Sequence edits in a minibinder against a fructose-family PTS IIA component

The target is the IIA component of a fructose-subfamily phosphotransferase system (PTS) from Bacillales.

Target sequence: MRITDLLTEDTIILDLKAQTKKEVIEELANVLEKTGKLHDRETFIEAIFAREAQSTTGIGEGIAIPHAKTKAVRTPAVVFGRSKDGIDYDALDGKQSHLFFMIAAPEGANNTHLEALSRLSTLLMDSSFRSKIENALTKQQVIQAIQEGSVKKSMKSHHGLPFEGK

Starting minibinder, 67 residues: SEDEREEEMTRRLFRSMPKDERLELFRLMAEEIEDDPDRLGRILRVFIRDDELRDALDEYLEEKAAQ

Co-folded model of the target and the binder:
Amino acid sequence: MRITDLLTEDTIILDLKAQTKKEVIEELANVLEKTGKLHDRETFIEAIFAREAQSTTGIGEGIAIPHAKTKAVRTPAVVFGRSKDGIDYDALDGKQSHLFFMIAAPEGANNTHLEALSRLSTLLMDSSFRSKIENALTKQQVIQAIQEGSVKKSMKSHHGLPFEGK
Amino acid sequence: SEDEREEEMTRRLFRSMPKDERLELFRLMAEEIEDDPDRLGRILRVFIRDDELRDALDEYLEEKAAQ
Repeated sequence: MRITDLLTEDTIILDLKAQTKKEVIEELANVLEKTGKLHDRETFIEAIFAREAQSTTGIGEGIAIPHAKTKAVRTPAVVFGRSKDGIDYDALDGKQSHLFFMIAAPEGANNTHLEALSRLSTLLMDSSFRSKIENALTKQQVIQAIQEGSVKKSMKSHHGLPFEGK
Repeated sequence: SEDEREEEMTRRLFRSMPKDERLELFRLMAEEIEDDPDRLGRILRVFIRDDELRDALDEYLEEKAAQ
């Protein structure tokens, strides 16, 4: 599974309007509802809050990764939201959060939320990747940064491009 | 340093996770970065040095030894 299978331009908010933790969760969930990813918006939001109540997903360095696995999800999806000014998300480093990746996963035997969390957290721990999505001017630039950051080290060519020999 | 920042973010992520999801998340992350041994080593050091996370590492290693 690739993150870009779950995150598309229609699930990206470059300028979140939310000013509180509750408001950012609601604004991101609204995108999931608008794009047809949820069976029930309120049940999904309750599941997000229940997960956050166990321990915040504000892991520091401006990052939060709210997530839930629930029957309220129809289709697995990821929503990206960015706040320039930052939001108090009760982050573990005591700082505001600016980059939000919400993971919606359906109930079932698979662990789609953990697969997405693994790939997203691996990207987000790279400061170069964080800088790219902080400074992105378009939704396509966010998607491109994710695609480029998802290329495994062993599969990356050296800086030399292959010659066009035919 | 950027390595220290990555280690601290890793520790926060895993401490935030329910205990019953930590082993599977670790397995998935190790697979994601398996072609970067320096990075994998930094992630492993977090689990070795953090008393709360060490149990998940011990369980993972016991699974590997039993294979």

All structures and changes in binding described here are computed predictions, not measurements.

The first variant changes the binder's methionine 9 to leucine, glutamate 32 to leucine and aspartate 35 to glycine. Met9, in helix 1, rests on target Glu61 and Met125; Glu32, in helix 2, forms a salt bridge with target Arg119; and Asp35, in a loop, hydrogen-bonds to target Lys153 and Ser154. Relative to the starting baseline, the predicted association is essentially unaltered. Leu9 additionally reaches target Ile59, Gly60 and Ile63, Leu32 lies against Ser118 and Arg119, and Gly35 has no partner. Added packing may offset the lost polar bonds. The baseline stays.

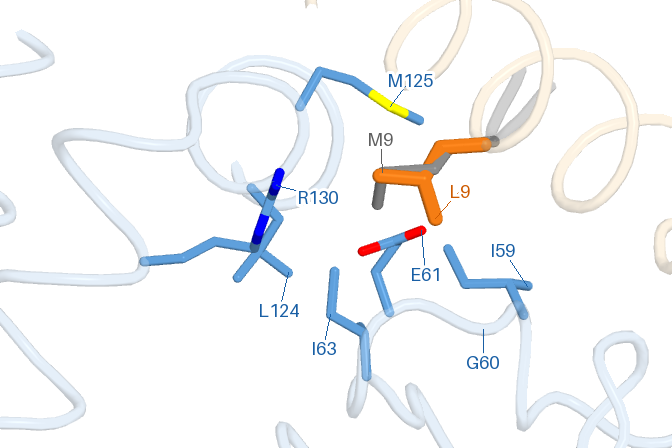
Methionine 9 to leucine near target Ile59, Glu61 and Met125, with the old side chain gray, the new one orange and target residues blue. Here and below, any dashes link polar atoms that lie close in one sampled model; some don't hold up in repeat predictions, and the text doesn't count them.

The next variant again changes glutamate 32 to leucine and aspartate 35 to glycine, now with aspartate 55 to proline at a helix 4 position that has no steady target contact. These edits raise predicted affinity, and the variant becomes the baseline. Leu32 packs as in the previous variant, while Gly35 and Pro55 stay clear of the target. The starting polar bonds at 32 and 35 seem dispensable, but the contacts do not explain the gain.

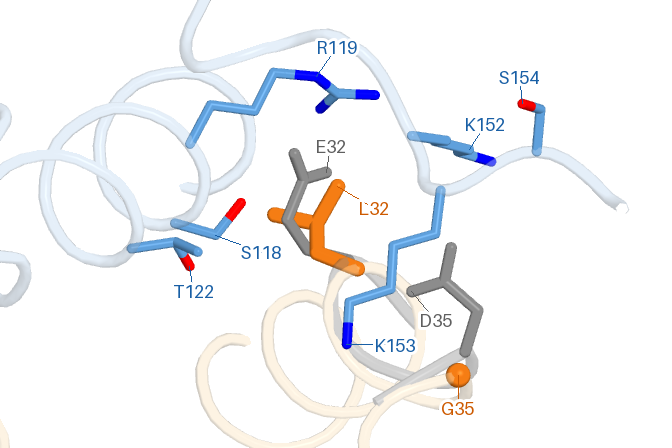
Glutamate 32 to leucine and aspartate 35 to glycine, with target Ser118, Arg119, Lys153 and Ser154.

Glutamate 6 to arginine and glutamate 21 to leucine accompany glycine 35 to aspartate. Glu6 touches target Met125, and Glu21, in helix 2, hydrogen-bonds to target His113. Should the binder carry these edits, its affinity is expected to fall sharply. No reliable bound structure emerges. Leucine cannot accept the histidine's hydrogen bond, which may contribute.

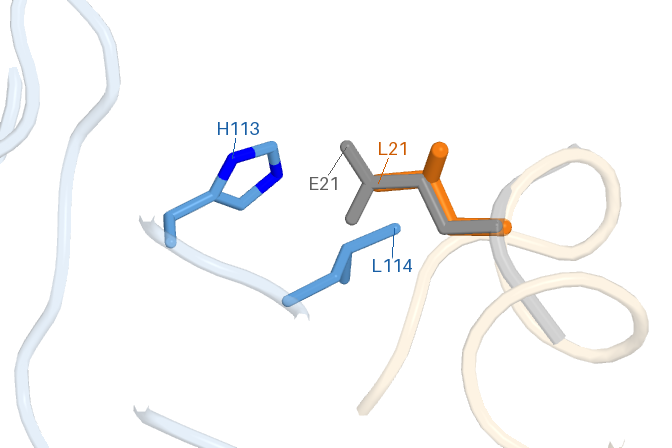
Glutamate 21 to leucine, overlaid on the baseline pose beside target His113 and Leu114.

Another variant changes serine 16 to glutamate, leucine 28 to glutamate and leucine 32 to tyrosine. Ser16, at the end of helix 1, hydrogen-bonds to target Arg51 and the Thr56 backbone; the leucines cover target Leu114, Glu115, Ser118 and Arg119. Against the target, this form is predicted to perform worse than the baseline. Glu16 trades the Thr56 bond for target Ser55, and Tyr32 reaches Val151. Glu28 leaves target Leu114 and sits near Glu115, probably exchanging hydrophobic packing for charge repulsion.

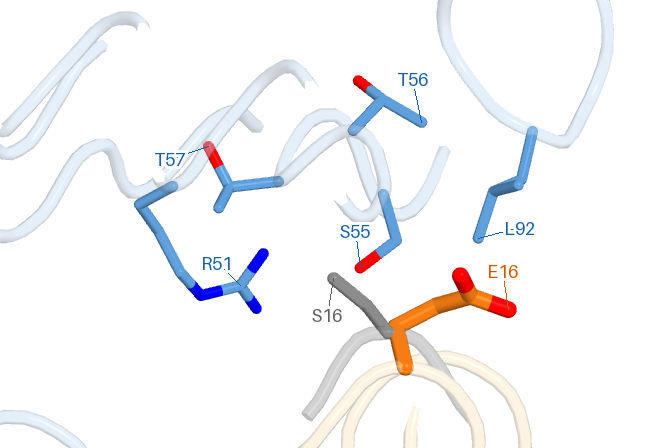
Serine 16 to glutamate, with target Arg51, Ser55 and Thr56.

Methionine 9 to leucine is next combined with methionine 17 to phenylalanine and glutamate 21 to phenylalanine. Met17, in a loop, touches target Leu117, while Glu21 holds His113. With these edits in place, modelled binding is far weaker. The binder shifts, Phe17 meets target Ile65 and Ile103, and Phe21 retains only Leu114. The bulky rings may not fit the original arrangement.

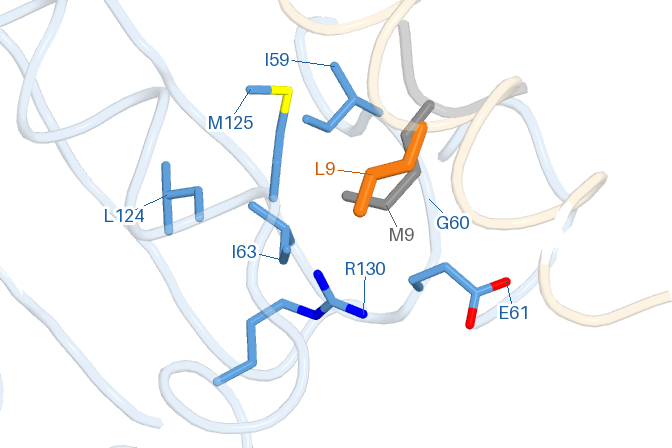
Methionine 9 to leucine beside target Ile59, Glu61 and Ile63.

The following edits are glutamate 2 to serine, methionine 9 to isoleucine, leucine 13 to proline and glycine 35 to leucine. Glu2 hydrogen-bonds to target Ser127, and Leu13 occupies a hydrophobic patch of target Ile59, Leu117 and Met125. Carrying them, the binder forms a much weaker predicted interaction, with no dependable placement. Proline lacks the amide hydrogen a helix needs and plausibly disrupts helix 1.

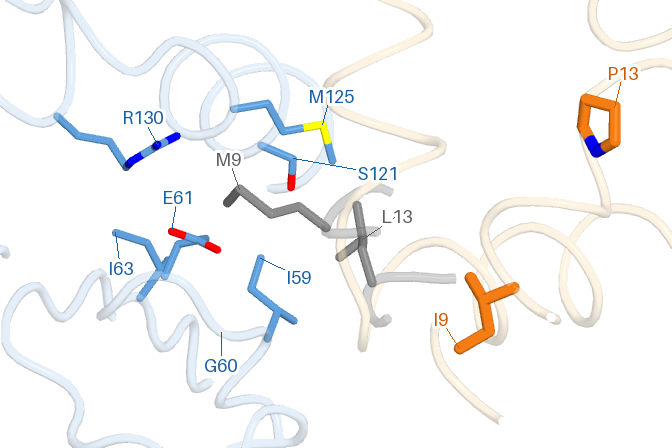
Methionine 9 to isoleucine and leucine 13 to proline, overlaid on the baseline pose near target Ile59, Glu61 and Met125.

Glutamate 2 to tyrosine joins glutamate 21 to isoleucine, glutamate 24 to leucine and leucine 28 to phenylalanine. The three helix 2 residues all touch target Leu114. Relative to the baseline, these edits greatly weaken the computed association. The binding mode is uncertain, but extra hydrophobicity apparently cannot make up for what is lost, including the bond to target His113.

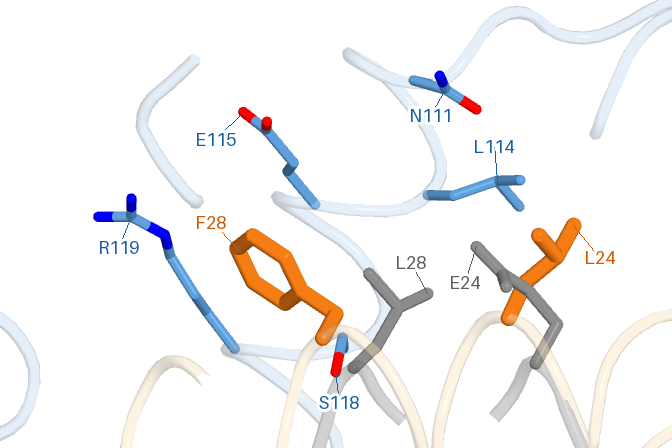
Leucine 28 to phenylalanine and glutamate 24 to leucine, with target Asn111, Leu114 and Glu115.

A further variant changes glutamate 2 to asparagine, serine 16 to arginine, glycine 35 to aspartate and arginine 39 to glutamine. Arg39, in helix 3, hydrogen-bonds to the backbone of target Thr122, as Ser16 does to that of Thr56. The combination lowers predicted affinity. Asn2 only grazes target Ser127, Asp35 meets Ser157, and Gln39 bonds to Lys153. Arg16 loses target Thr56, and Leu13 slips off Ile59 and Met125, suggesting that a long side chain at 16 unseats helix 1.

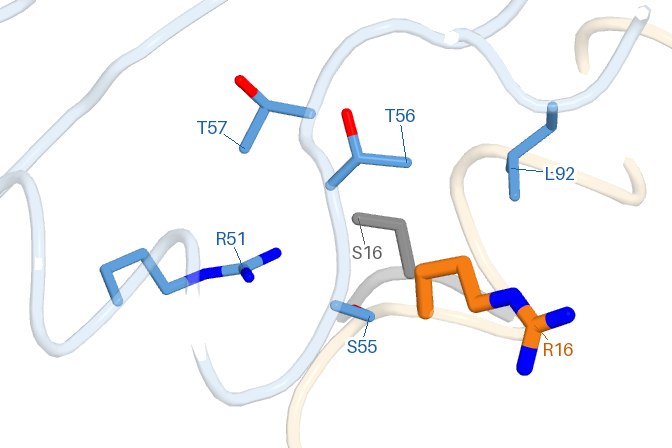
Serine 16 to arginine, with target Arg51, Ser55 and Thr56.

Arginine 12 to histidine, leucine 13 to alanine, proline 18 to asparagine and glutamate 24 to arginine come together. Arg12 hydrogen-bonds to the backbone of target Ile59 and lies against Leu92, while Pro18 brushes Arg51 and Gln54. Should the binder carry these edits, its predicted affinity drops steeply. No trustworthy complex results. Shorter side chains at 12 and 13 probably leave target Ile59 poorly held.

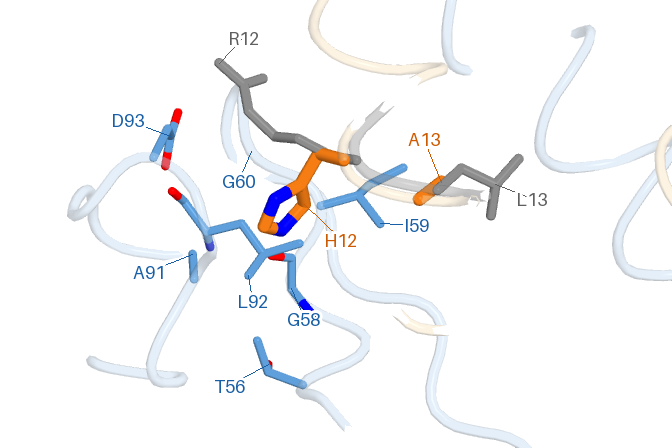
Arginine 12 to histidine and leucine 13 to alanine, overlaid on the baseline pose near target Ile59 and Leu92.

The next edits are glutamate 2 to glutamine, leucine 13 to methionine, leucine 25 to isoleucine and leucine 28 to phenylalanine. Leu13 and Leu25 both touch target Leu117, and Leu28 covers Leu114 and Glu115. This form is predicted to perform far worse than the baseline. Gln2 releases target Ser127, Phe28 adds Asn111, and Met13 and Ile25 both leave Leu117, turning toward Leu124 and Leu114 respectively. Shape therefore seems to matter as well as hydrophobicity.

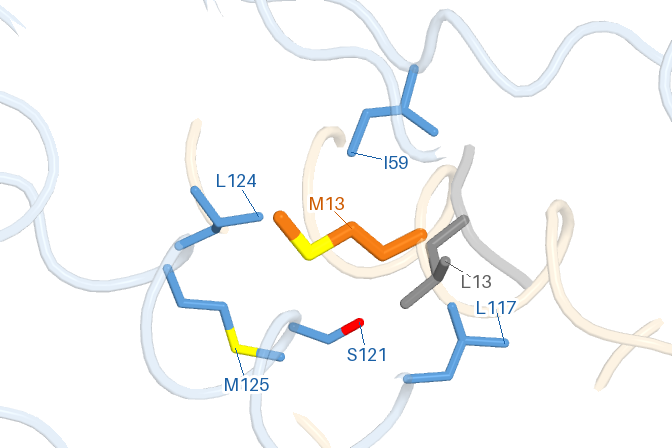
Leucine 13 to methionine among target Ile59, Leu117, Leu124 and Met125.

Arginine 12 to leucine accompanies leucine 28 to isoleucine and arginine 39 to threonine. The arginines donate hydrogen bonds to the target backbone at Ile59 and Thr122, and Leu28 touches Leu114. With these edits, computed binding is much weaker. Leu12 and Ile28 keep their packing partners, but both backbone bonds vanish, and Ser16 loses a bond to target Arg51. Packing alone appears insufficient at position 12.

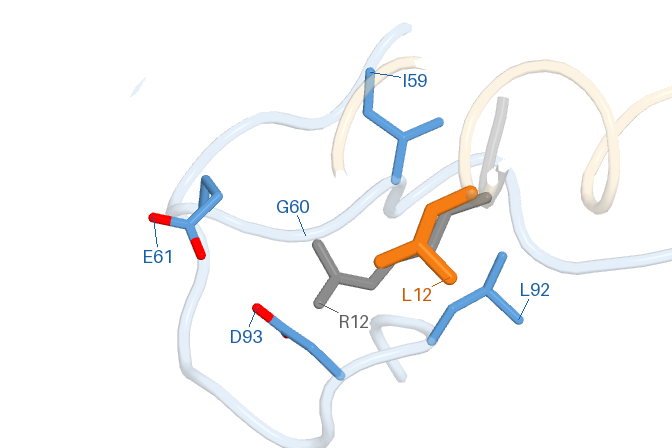
Arginine 12 to leucine beside target Ile59 and Leu92.

Another variant changes arginine 5 to valine, methionine 17 to threonine, arginine 39 to glutamine and isoleucine 43 to phenylalanine. Arg5 forms a salt bridge with target Glu61, Met17 touches Leu117, Arg39 bonds to Thr122, and Ile43 has no steady partner. Carrying these edits, the binder forms a stronger predicted interaction, and this becomes the baseline. Val5 still packs against target Glu61, Thr17 skims Arg51, Gln39 bonds to Lys153, and Phe43 makes no lasting contact. Removing positive charge near target Arg130 may help, but no edit is isolated and the contacts offer no clear explanation.

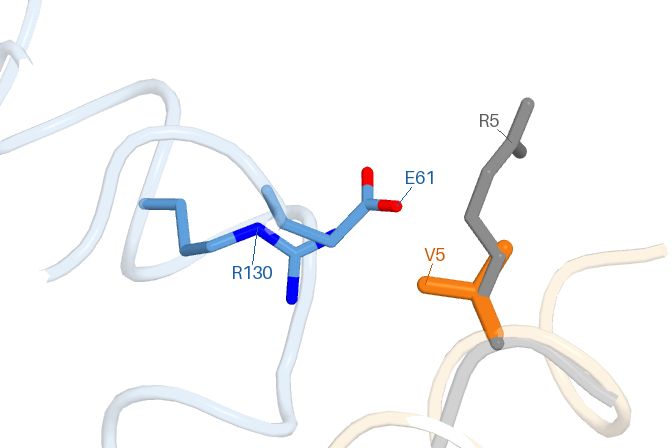
Arginine 5 to valine, with target Glu61 and Arg130.

Arginine 12 to valine and leucine 13 to phenylalanine join glutamate 24 to asparagine and methionine 29 to tyrosine. The first pair holds target Ile59, and the second touches Leu114 and Ser118. Relative to the baseline, the predicted association weakens greatly, and the binder cannot be placed with confidence. Valine cannot supply arginine's hydrogen bond, and the rings may crowd the interface.

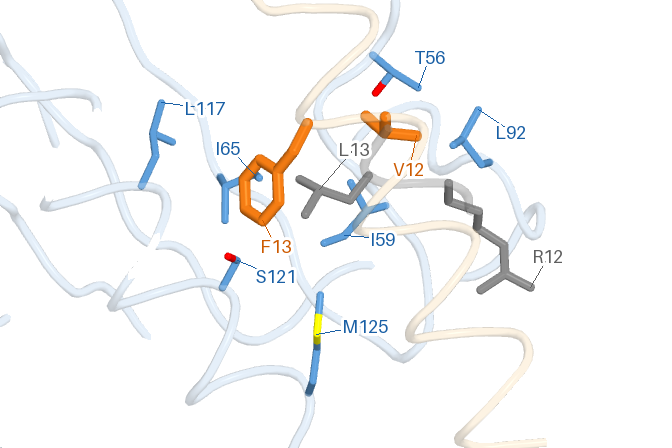
Leucine 13 to phenylalanine and arginine 12 to valine, with target Ile59, Leu92 and Leu117.

Glutamate 2 to aspartate, methionine 9 to asparagine and leucine 32 to arginine follow. The old residues meet target Ser127, Glu61 and Met125, and Ser118 and Arg119, respectively. These edits lower predicted affinity. Asp2 keeps its bond, but Asn9 loses target Met125. Arg32 gains a salt bridge with target Glu115 yet sits beside Arg119, so repulsion and lost hydrophobic packing may outweigh that gain.

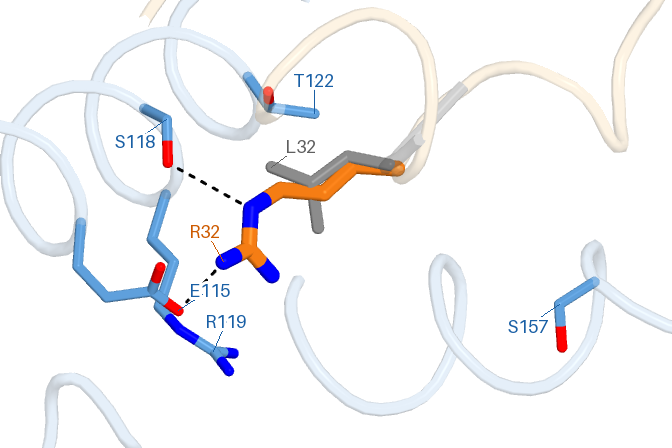
Leucine 32 to arginine among target Glu115, Ser118 and Arg119.

Methionine 9 to leucine is now combined with proline 18 to leucine and valine 46 to alanine. Pro18 rests on target Arg51, while Val46, in helix 3, has no steady target contact. Should the binder carry these edits, its affinity is expected to fall substantially. No credible pose is found. Since Leu9 was tolerated in the first variant, a looser loop or a less stable binder fold is the likelier cause.

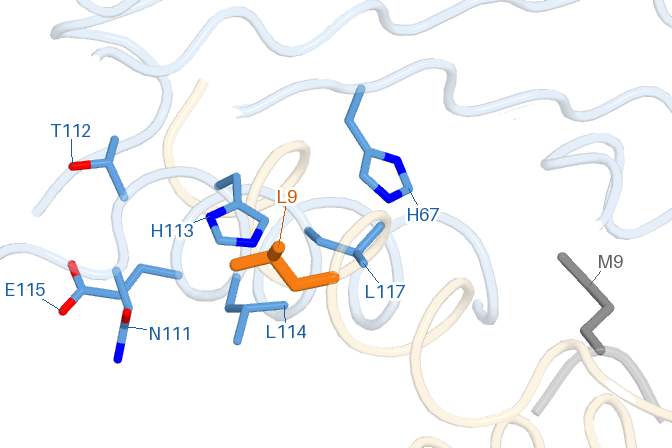
Methionine 9 to leucine, overlaid on the baseline pose, with target His67, His113, Leu114 and Leu117 drawn.

Methionine 9 to leucine also appears with glutamate 31 to alanine and glutamine 39 to arginine. Glu31 has no steady partner, and Gln39 bonds to target Lys153. This form is predicted to perform on a par with the baseline, which is retained. Leu9 again broadens its packing, Ala31 stays free, and Arg39 recovers target Thr122. Positions 9 and 39 seem to accept either residue.

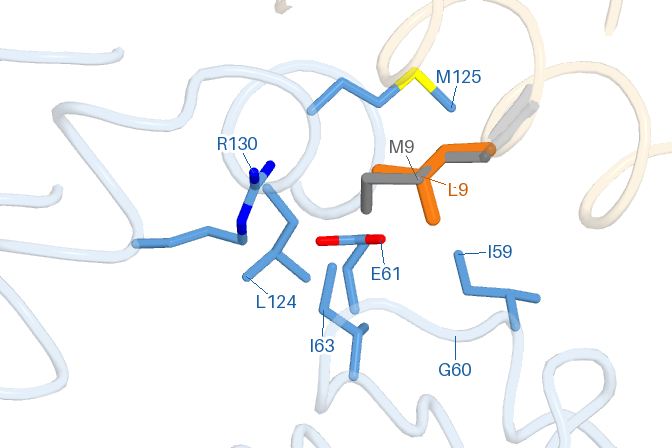
Methionine 9 to leucine near target Ile59, Ile63 and Met125.

Glutamate 6 to tryptophan, serine 16 to histidine, glutamate 21 to glutamine and aspartate 36 to glutamine form another set. The old residues engage target Met125, Arg51 and Thr56, His113, and Lys156, respectively. With these edits in place, modelled binding is far weaker. Trp6 keeps target Met125, but His16 loses Thr56, Gln21 loses His113, and Gln36 gives up the Lys156 salt bridge. These polar losses probably add up.

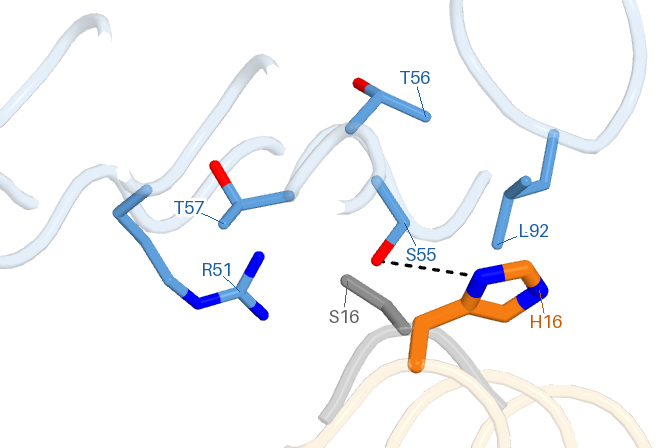
Serine 16 to histidine, with target Arg51, Ser55 and Thr56.

The best predicted design carries Val5, Thr17, Leu32, Gly35, Gln39, Phe43 and Pro55. It ranks above the starting binder, and its interface is modelled with confidence.

Final sequence: SEDEVEEEMTRRLFRSTPKDERLELFRLMAELIEGDPDQLGRFLRVFIRDDELRPALDEYLEEKAAQ

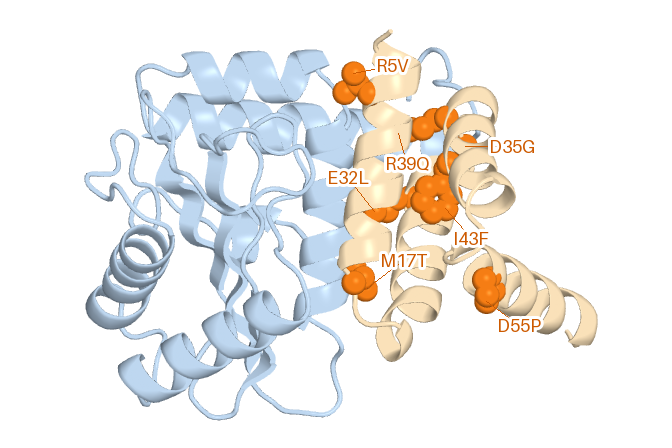
The final complex, with the target pale blue, the binder pale orange and side chains that differ from the start as orange spheres.

The predictions favor a binder whose first two helices combine close hydrophobic fit with well-placed hydrogen bonds, although grouped edits make each assignment an inference. In helix 1, they favor methionine or leucine at 9 against target Met125, arginine at 12 for the Ile59 backbone, leucine at 13 on Ile59 and Leu117, and a small serine at 16 for Arg51 and Thr56. In helix 2, they favor glutamate at 21 for target His113 and leucines at 25, 28 and 32 along the helix running from Leu114 to Arg119. Pro18 appears worth keeping, whereas the binder's original salt bridges at 5 and 32 appear dispensable. The predictions discourage long side chains at 16, reshaped ones at 13 and 28, nonpolar replacements at 12 and 21, proline within helix 1, and like charges beside target Glu115 or Arg119.